# Mutating a minibinder against a SpoIIAA-like protein from Thermomonas

The target was a SpoIIAA-like protein from Thermomonas.

Target sequence: MTLPRILEGEGFRIYLSQEAGYLRAQVGDGCDSQAVSVAYWTLLGNLCRETGTTRLLVVETLQDTVELTEIQPVIDAMVASGLQAVRIAFVELLDDLEGSEYGEILCRERGITIRTFNDEQAARHWLLYGQ

Starting binder sequence: QSLRERFKELANELIELLSKSKSKKDRDFVLFLKSILDDPDVIADMTDENAKDLIDTAEEMKEEAQ

Backbone model:
Amino acid sequence: MTLPRILEGEGFRIYLSQEAGYLRAQVGDGCDSQAVSVAYWTLLGNLCRETGTTRLLVVETLQDTVELTEIQPVIDAMVASGLQAVRIAFVELLDDLEGSEYGEILCRERGITIRTFNDEQAARHWLLYGQ
Amino acid sequence: QSLRERFKELANELIELLSKSKSKKDRDFVLFLKSILDDPDVIADMTDENAKDLIDTAEEMKEEAQ
Repeated sequence: MTLPRILEGEGFRIYLSQEAGYLRAQVGDGCDSQAVSVAYWTLLGNLCRETGTTRLLVVETLQDTVELTEIQPVIDAMVASGLQAVRIAFVELLDDLEGSEYGEILCRERGITIRTFNDEQAARHWLLYGQ
Repeated sequence: QSLRERFKELANELIELLSKSKSKKDRDFVLFLKSILDDPDVIADMTDENAKDLIDTAEEMKEEAQ
């Protein structure tokens, strides 16, 4: 697969580019839900495996968010698609910090290295140089 | 003119045209275009097939905006 490119999903698009040191995936053009999140994280996990990606920047621009009571299948999909092997910076522009912090804890308990940001430059810096 | 250079010109045109669009889809596309243009390695690694596909998408977005 060659980059940059646009992938079409059911109810979303993923805009992909290979940046210096990480894969950038902007997920937008739709409304988030449990089903949409399961789908795009599965696609991203498969993509990371296929390309040997170990650093992933996700910029989510979807409308709405996944309810906290519905988040476990999303995390299950992230594990099933191999994202435990990938350092993930997650940029959420809708400013749902409370839900994002809960999701980070659940992901970390499953061995997923993920942090949430509301600023892409901060996310990029942590992804490349943090810790 | 190479397809990569043609894409760069079209992308800059769309950024100007669509940056303040009421359509979230248009602004999301602009965000992606800016990320590509900000990284010279992304442009340098672009194949003719990538460039052609992105040009086609960008032209569709431009026509829909007018």

Binding was never measured; every structure and outcome described here is a computational prediction.

## D28L

The short version for D28L was that binding was likely far worse. In the binder's second helix, Asp28 had hydrogen-bonded to target Thr61 and, through its backbone, to target Gln26. Leucine's side chain cannot form hydrogen bonds, which may explain why the variant had no reliable placement. The starting design remained the current lead.

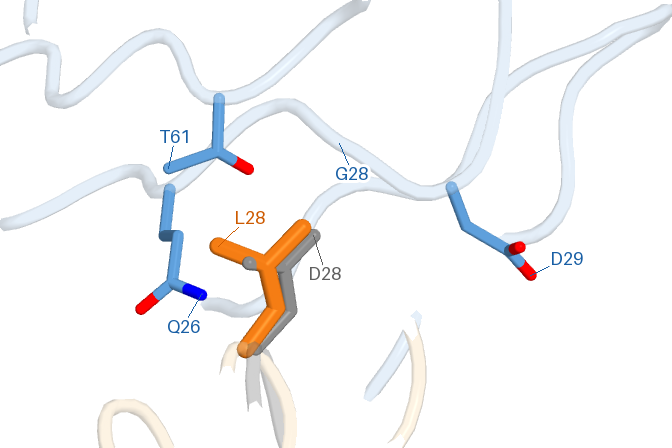
D28L overlaid on the earlier pose near target Gln26 and Thr61, with the old side chain gray, the new one orange and target residues blue. Here and below, any dashes link polar atoms that lie close in one sampled model; the text follows the consensus of the predictions, so the two can differ.

## F32L

Next to the current lead, the F32L variant was predicted to bind far worse. Binder Phe32, also in helix 2, had rested against target Ile6 and Tyr15. With leucine, no dependable complex emerged, suggesting that a smaller hydrophobic group could not replace the broad ring.

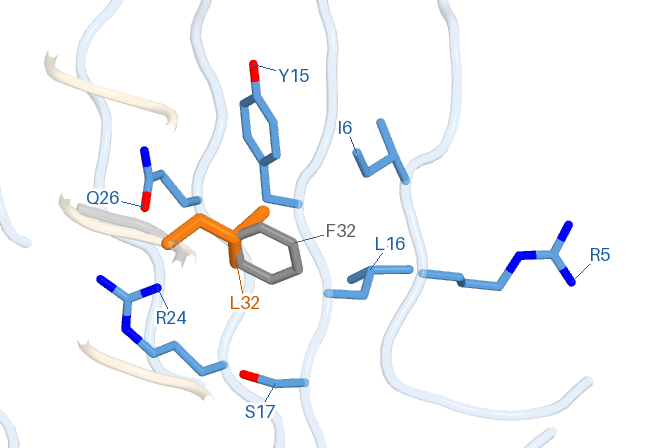
F32L overlaid on the earlier pose near target Ile6 and Tyr15.

## L31M

Taken on its own, L31M appeared to favor binding in the model. Binder Leu31 in helix 2 had touched target Gln26; methionine kept that contact and added target Thr61, probably through its longer, more flexible reach. This variant became the current lead.

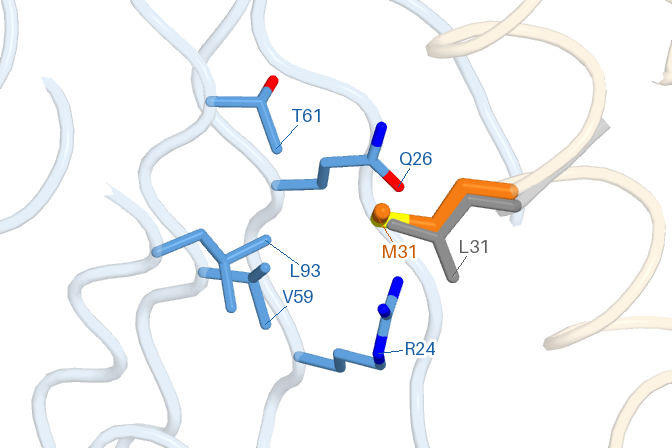
L31M with target Gln26, Thr61 and Leu93.

## N50D

Built from the current lead, N50D was predicted to be much the weaker binder. In helix 4, binder Asn50 had hydrogen-bonded to target Thr2 and the backbone of target Pro4. Aspartate kept the Thr2 bond and Pro4 packing but lost the backbone bond and Thr2 packing. Its side chain cannot donate a hydrogen bond, a plausible cause. Binder Asp28 also came near the like-charged target Asp29.

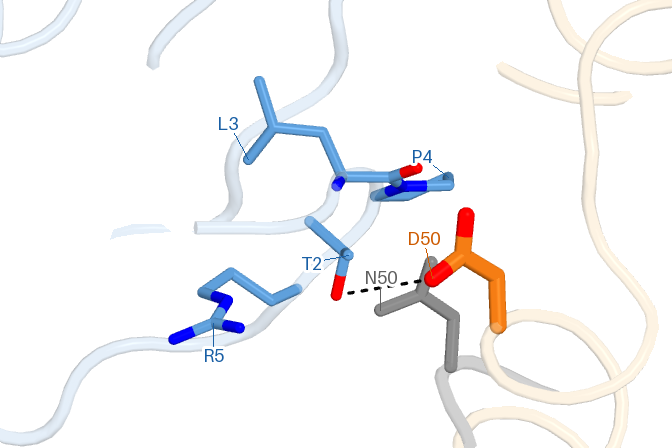
N50D with target Thr2 and Pro4.

## D28M

Here D28M sharply lowered predicted binding. In the current lead, binder Asp28 bonded to the backbone of target Asp29 as well as to Gln26 and Thr61. Methionine gave no credible arrangement, again suggesting that this polar site was unsuited to a hydrophobic side chain.

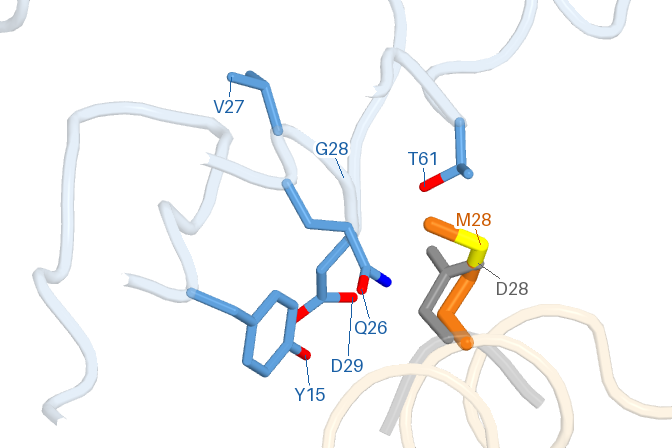
D28M overlaid on the earlier pose near target Gln26, Asp29 and Thr61.

## F32I

The computed effect of F32I on binding was strongly detrimental. The binder adopted a different pose, with its Ile32 against target Leu68 and Glu98 instead of Ile6 and Tyr15. The aromatic ring had apparently helped anchor the original arrangement.

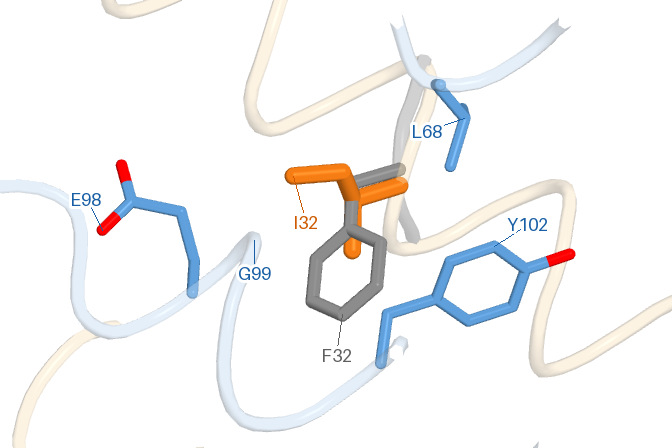
F32I with the earlier binder overlaid on the new pose, near target Leu68 and Glu98.

## V42T

In short, V42T was expected to bind worse. Binder Val42 in helix 3 had lain against target Pro4 and Ser17. Threonine kept Pro4, lost Ser17 and hydrogen-bonded to the backbone of target Gln18, while binder Phe32 gained contact with Pro4. The new bond may not have repaid the cost of taking a hydroxyl out of water.

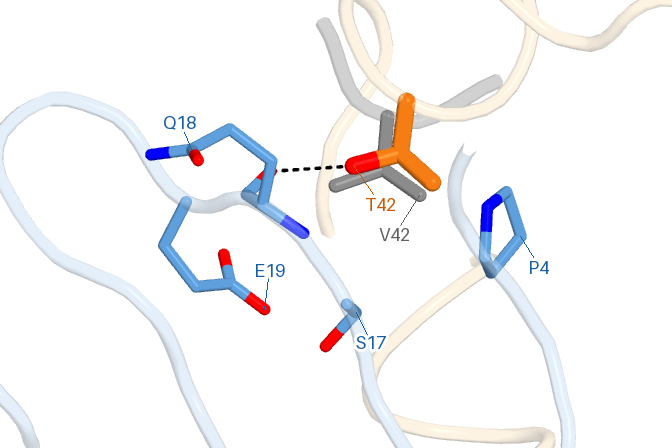
V42T with target Pro4, Ser17 and Gln18.

## F29W

Compared with the current lead, F29W bound far worse in the prediction. Tryptophan at this helix 2 position touched target Ile6 and Tyr15, as phenylalanine had. However, binder Lys25 lost target Asp29, binder Thr57 lost target Ile6, and binder Asp28 approached the negative charge of Asp29. The larger ring may have unsettled its neighbors.

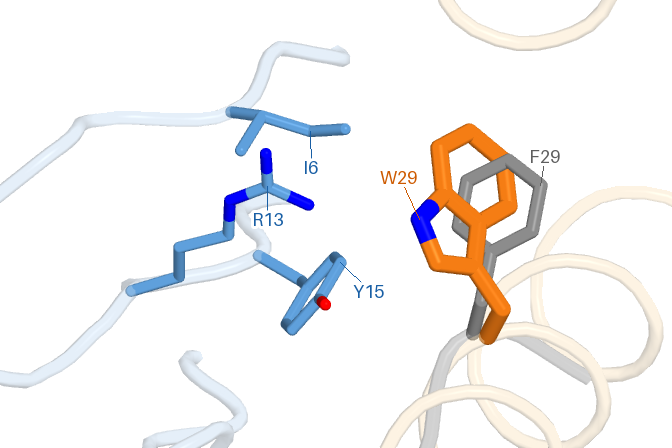
F29W with target Ile6, Arg13 and Tyr15.

## K24V

By itself, K24V appeared to favor modelled binding. Valine at this helix 2 position kept lysine's contact with target Gln63 but lost its hydrogen bond to the backbone of target Thr61. Binder Asp28 gained packing against target Tyr15, and binder Met31 against target Leu93, while binder Ser35 lost its packing against target Arg24. The benefit may therefore have been indirect. The current lead now carried L31M and K24V.

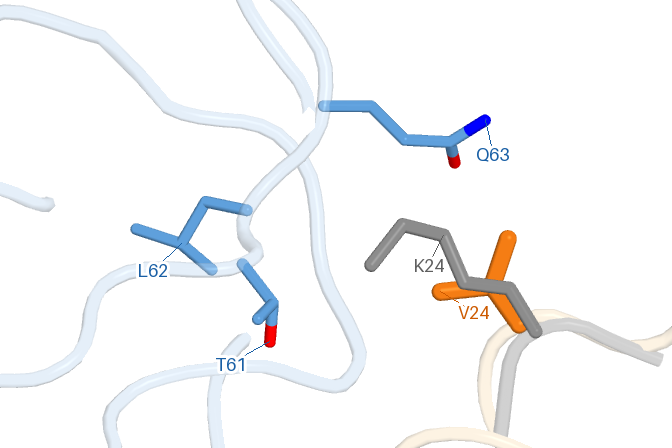
K24V with target Thr61 and Gln63.

## D28N

The D28N variant, made from the new lead, was computed to be a far weaker binder. Asparagine retained the bonds to target Gln26 and Thr61, but lost the Tyr15 packing, and its bond to target Asp29 was no longer to the backbone. Binder Lys25 and Thr57 lost their packing too. Since the two side chains are similar in shape, the site seemed to need the carboxylate itself.

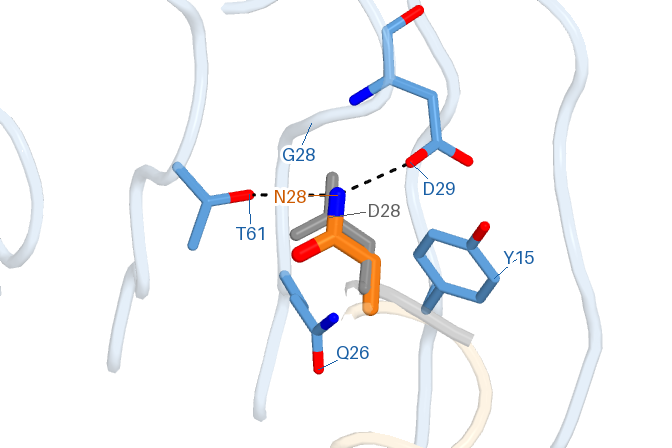
D28N with target Tyr15, Gln26, Asp29 and Thr61.

## M31K

Here M31K greatly lowered expected binding. Binder Met31 had nestled against target Gln26, Thr61 and Leu93, whereas the lysine variant could not be placed with confidence. Lysine is also long and flexible, so the cost of partly burying its charge was a likely obstacle.

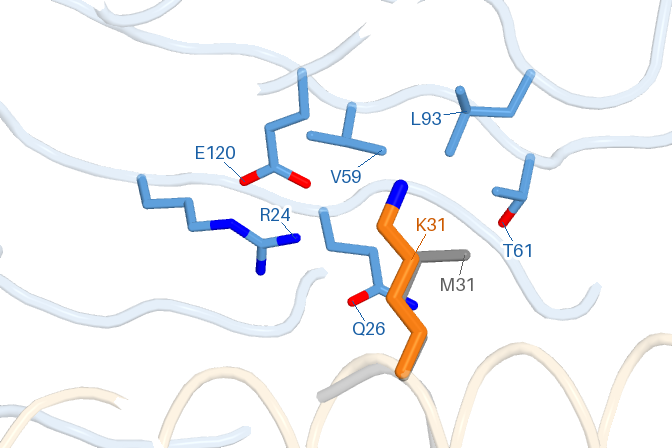
M31K overlaid on the earlier pose near target Gln26, Thr61 and Leu93.

## K25F

The predicted effect of K25F on binding was detrimental. Binder Lys25 in helix 2 had touched target Asp29 while lying near the positive target Arg13. Phenylalanine kept the contact and removed the like-charge pairing, but binder Ser35 lost its hydrogen bond to target Arg24. Lysine may have suited the acidic Asp29 well enough to offset any repulsion.

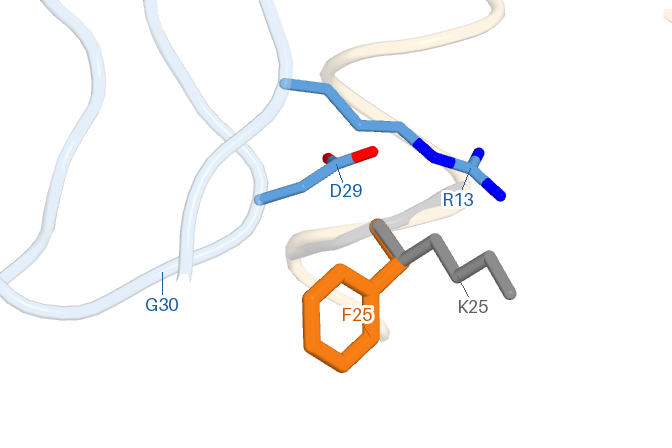
K25F with target Arp13 and Asp29.

## T57E

The short version for T57E was that predicted binding hardly changed. Glutamate in helix 4 kept threonine's contact with target Ile6 and formed a salt bridge with target Arg13, while binder Phe32 and Ser35 gained packing. Salt bridges compete with hydration, which may have limited the benefit. The mutation was not carried forward.

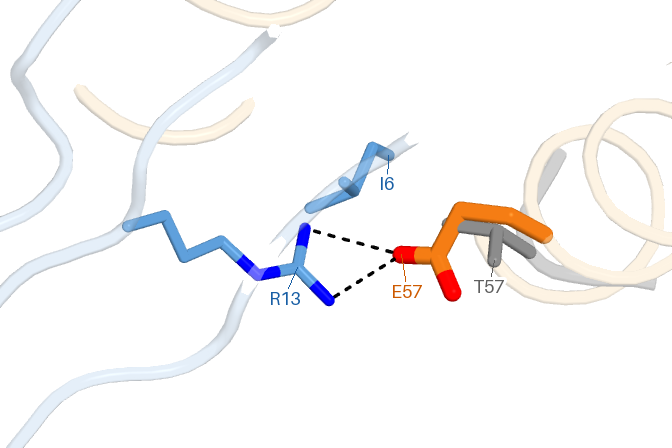
T57E with target Ile6 and Arg13.

## D38G

Next to the current lead, D38G was predicted to bind about equally well. Neither residue at the end of helix 2 made a lasting target contact, consistent with that result. Binder Ser35 switched its hydrogen bond from target Arg24 to Glu19. The lead kept Asp38.

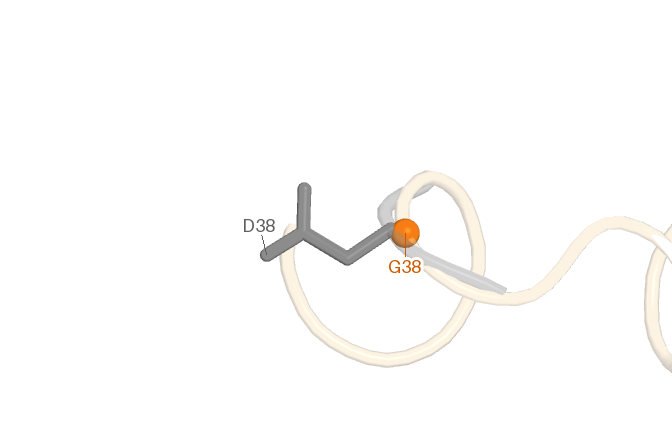
D38G, with no target residue near enough to be drawn.

## N50Q

Taken alone, N50Q appeared to strongly disfavor binding in the model. Binder Asn50 had touched target Thr2, Leu3 and Pro4, bonding to Thr2 and the Pro4 backbone. Glutamine packed only against Thr2 and bonded to the Leu3 backbone instead. Its extra methylene probably put the amide out of register.

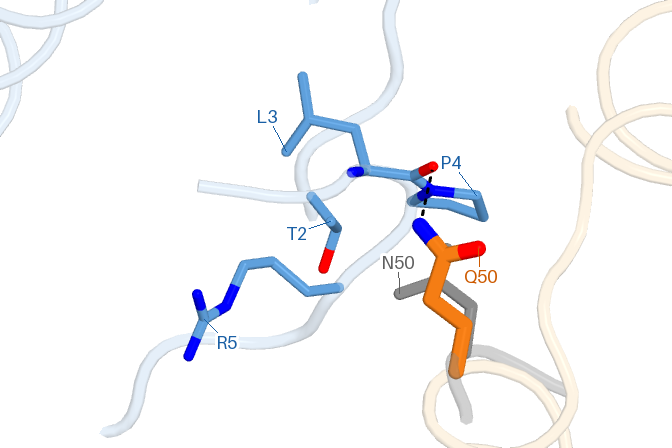
N50Q with target Thr2, Leu3 and Pro4.

## F32Q

Derived from the current lead, F32Q was modelled as by far the weaker binder. No trustworthy complex was found. A polar amide was presumably a poor substitute for the ring that had covered target Ile6 and Tyr15.

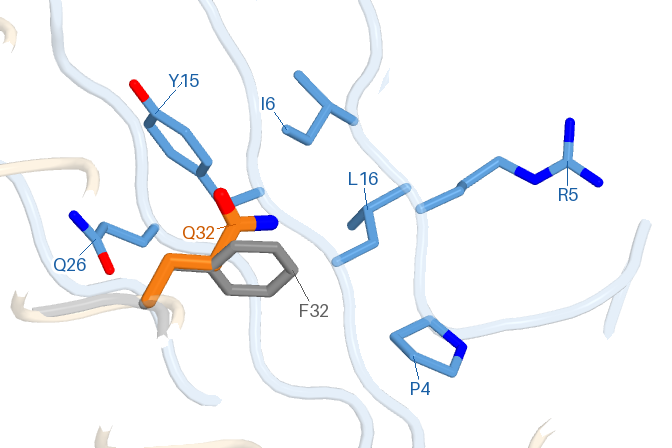
F32Q overlaid on the earlier pose near target Ile6 and Tyr15.

## F32L

Here F32L, now alongside L31M and K24V, again lowered predicted binding steeply. Binder Phe32 had contacted target Ile6 and Tyr15 and bonded through its backbone to target Gln26; with leucine, the placement was uncertain. The earlier gains evidently could not compensate for the missing ring.

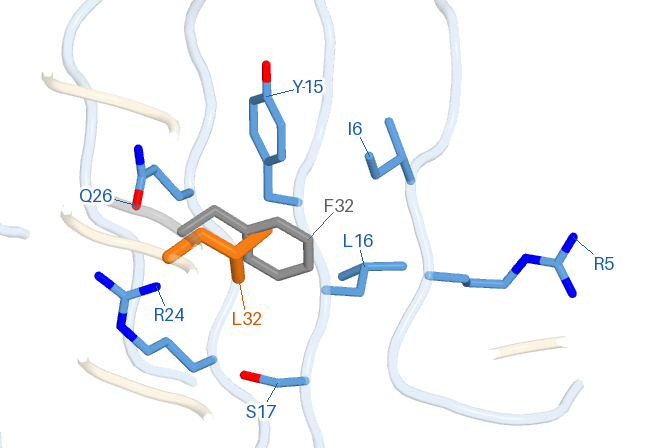
F32L with target Ile6, Tyr15 and Gln26.

## N50L

The effect of N50L on computed binding was severely detrimental. Leucine resembles asparagine in size, but its side chain could not supply the hydrogen bonds to target Thr2 and Pro4. That may be why no convincing binding mode appeared.

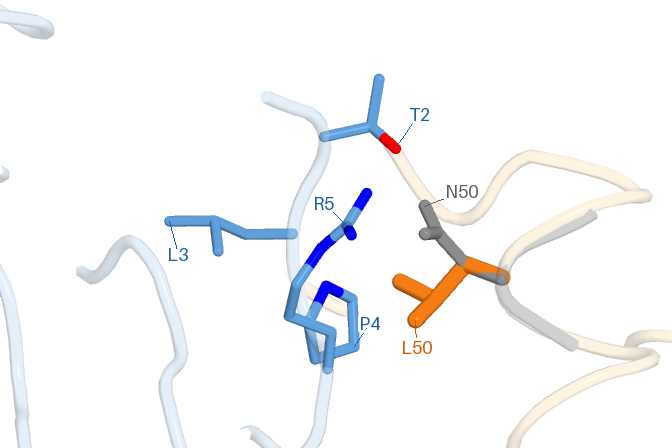
N50L overlaid on the earlier pose near target Thr2 and Pro4.

## N50S

Put briefly, N50S was predicted to bind better. Of asparagine's contacts, serine kept only the hydrogen bond to the backbone of target Pro4. None of the other replacements had shown that bond, suggesting that it was the one that mattered. Binder Phe32 gained target Pro4 and Leu16, and binder Glu49 gained target Thr2, although binder Met31 lost target Leu93 and binder Thr57 lost target Ile6. This variant became the current lead.

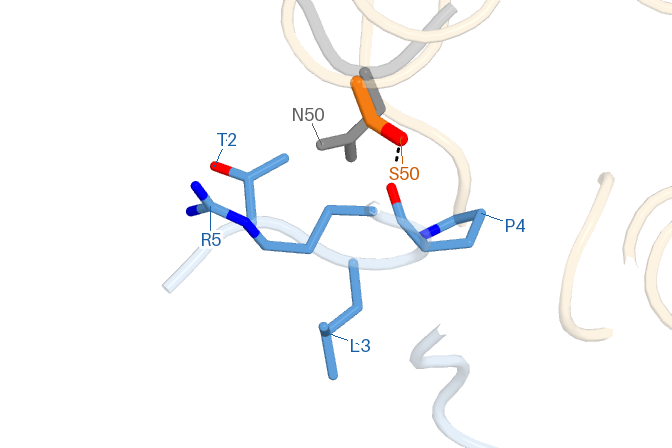
N50S with target Thr2, Leu3 and Pro4.

## The final design and the target's preferences

The best design combined K24V, L31M and N50S. It had a confidently modelled interface and was predicted to bind far better than the start.

Final binder sequence: QSLRERFKELANELIELLSKSKSVKDRDFVMFLKSILDDPDVIADMTDESAKDLIDTAEEMKEEAQ

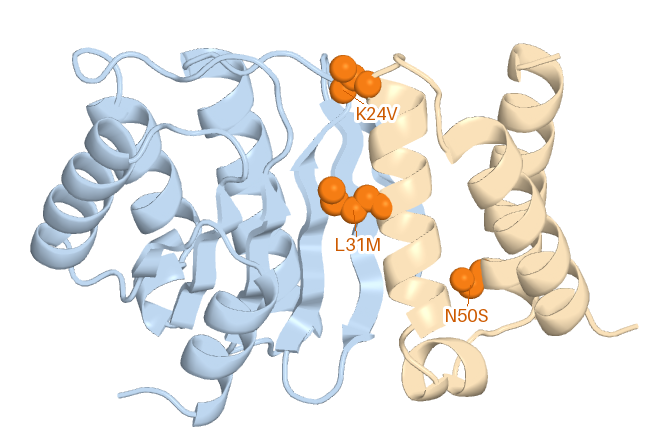
The final complex, with the target pale blue, the binder pale orange and the side chains of K24V, L31M and N50S as orange spheres.

The predictions favored an interface carried largely by binder helix 2 lying against the target's strands. They called for phenylalanine at binder position 32 over target Ile6 and Tyr15, aspartate at 28 to bond with target Thr61 and the Asp29 backbone, and flexible, uncharged methionine at 31 against target Gln26 and Thr61. In helix 4, position 50 seemed to need a short hydrogen-bond donor for the backbone of target Pro4, with serine the best tried. Valine was preferred to lysine at binder position 24, although it had no steady target contact in the final complex.

The predictions argued against replacing binder Asp28 or Phe32, even conservatively, and against tryptophan at 29, lysine at 31, or aspartate, glutamine or leucine at 50. Phenylalanine at 25 and threonine at 42 carried smaller but clear penalties. Preserving the fit of the central side chains counted for more than adding a salt bridge or removing a like-charge pair.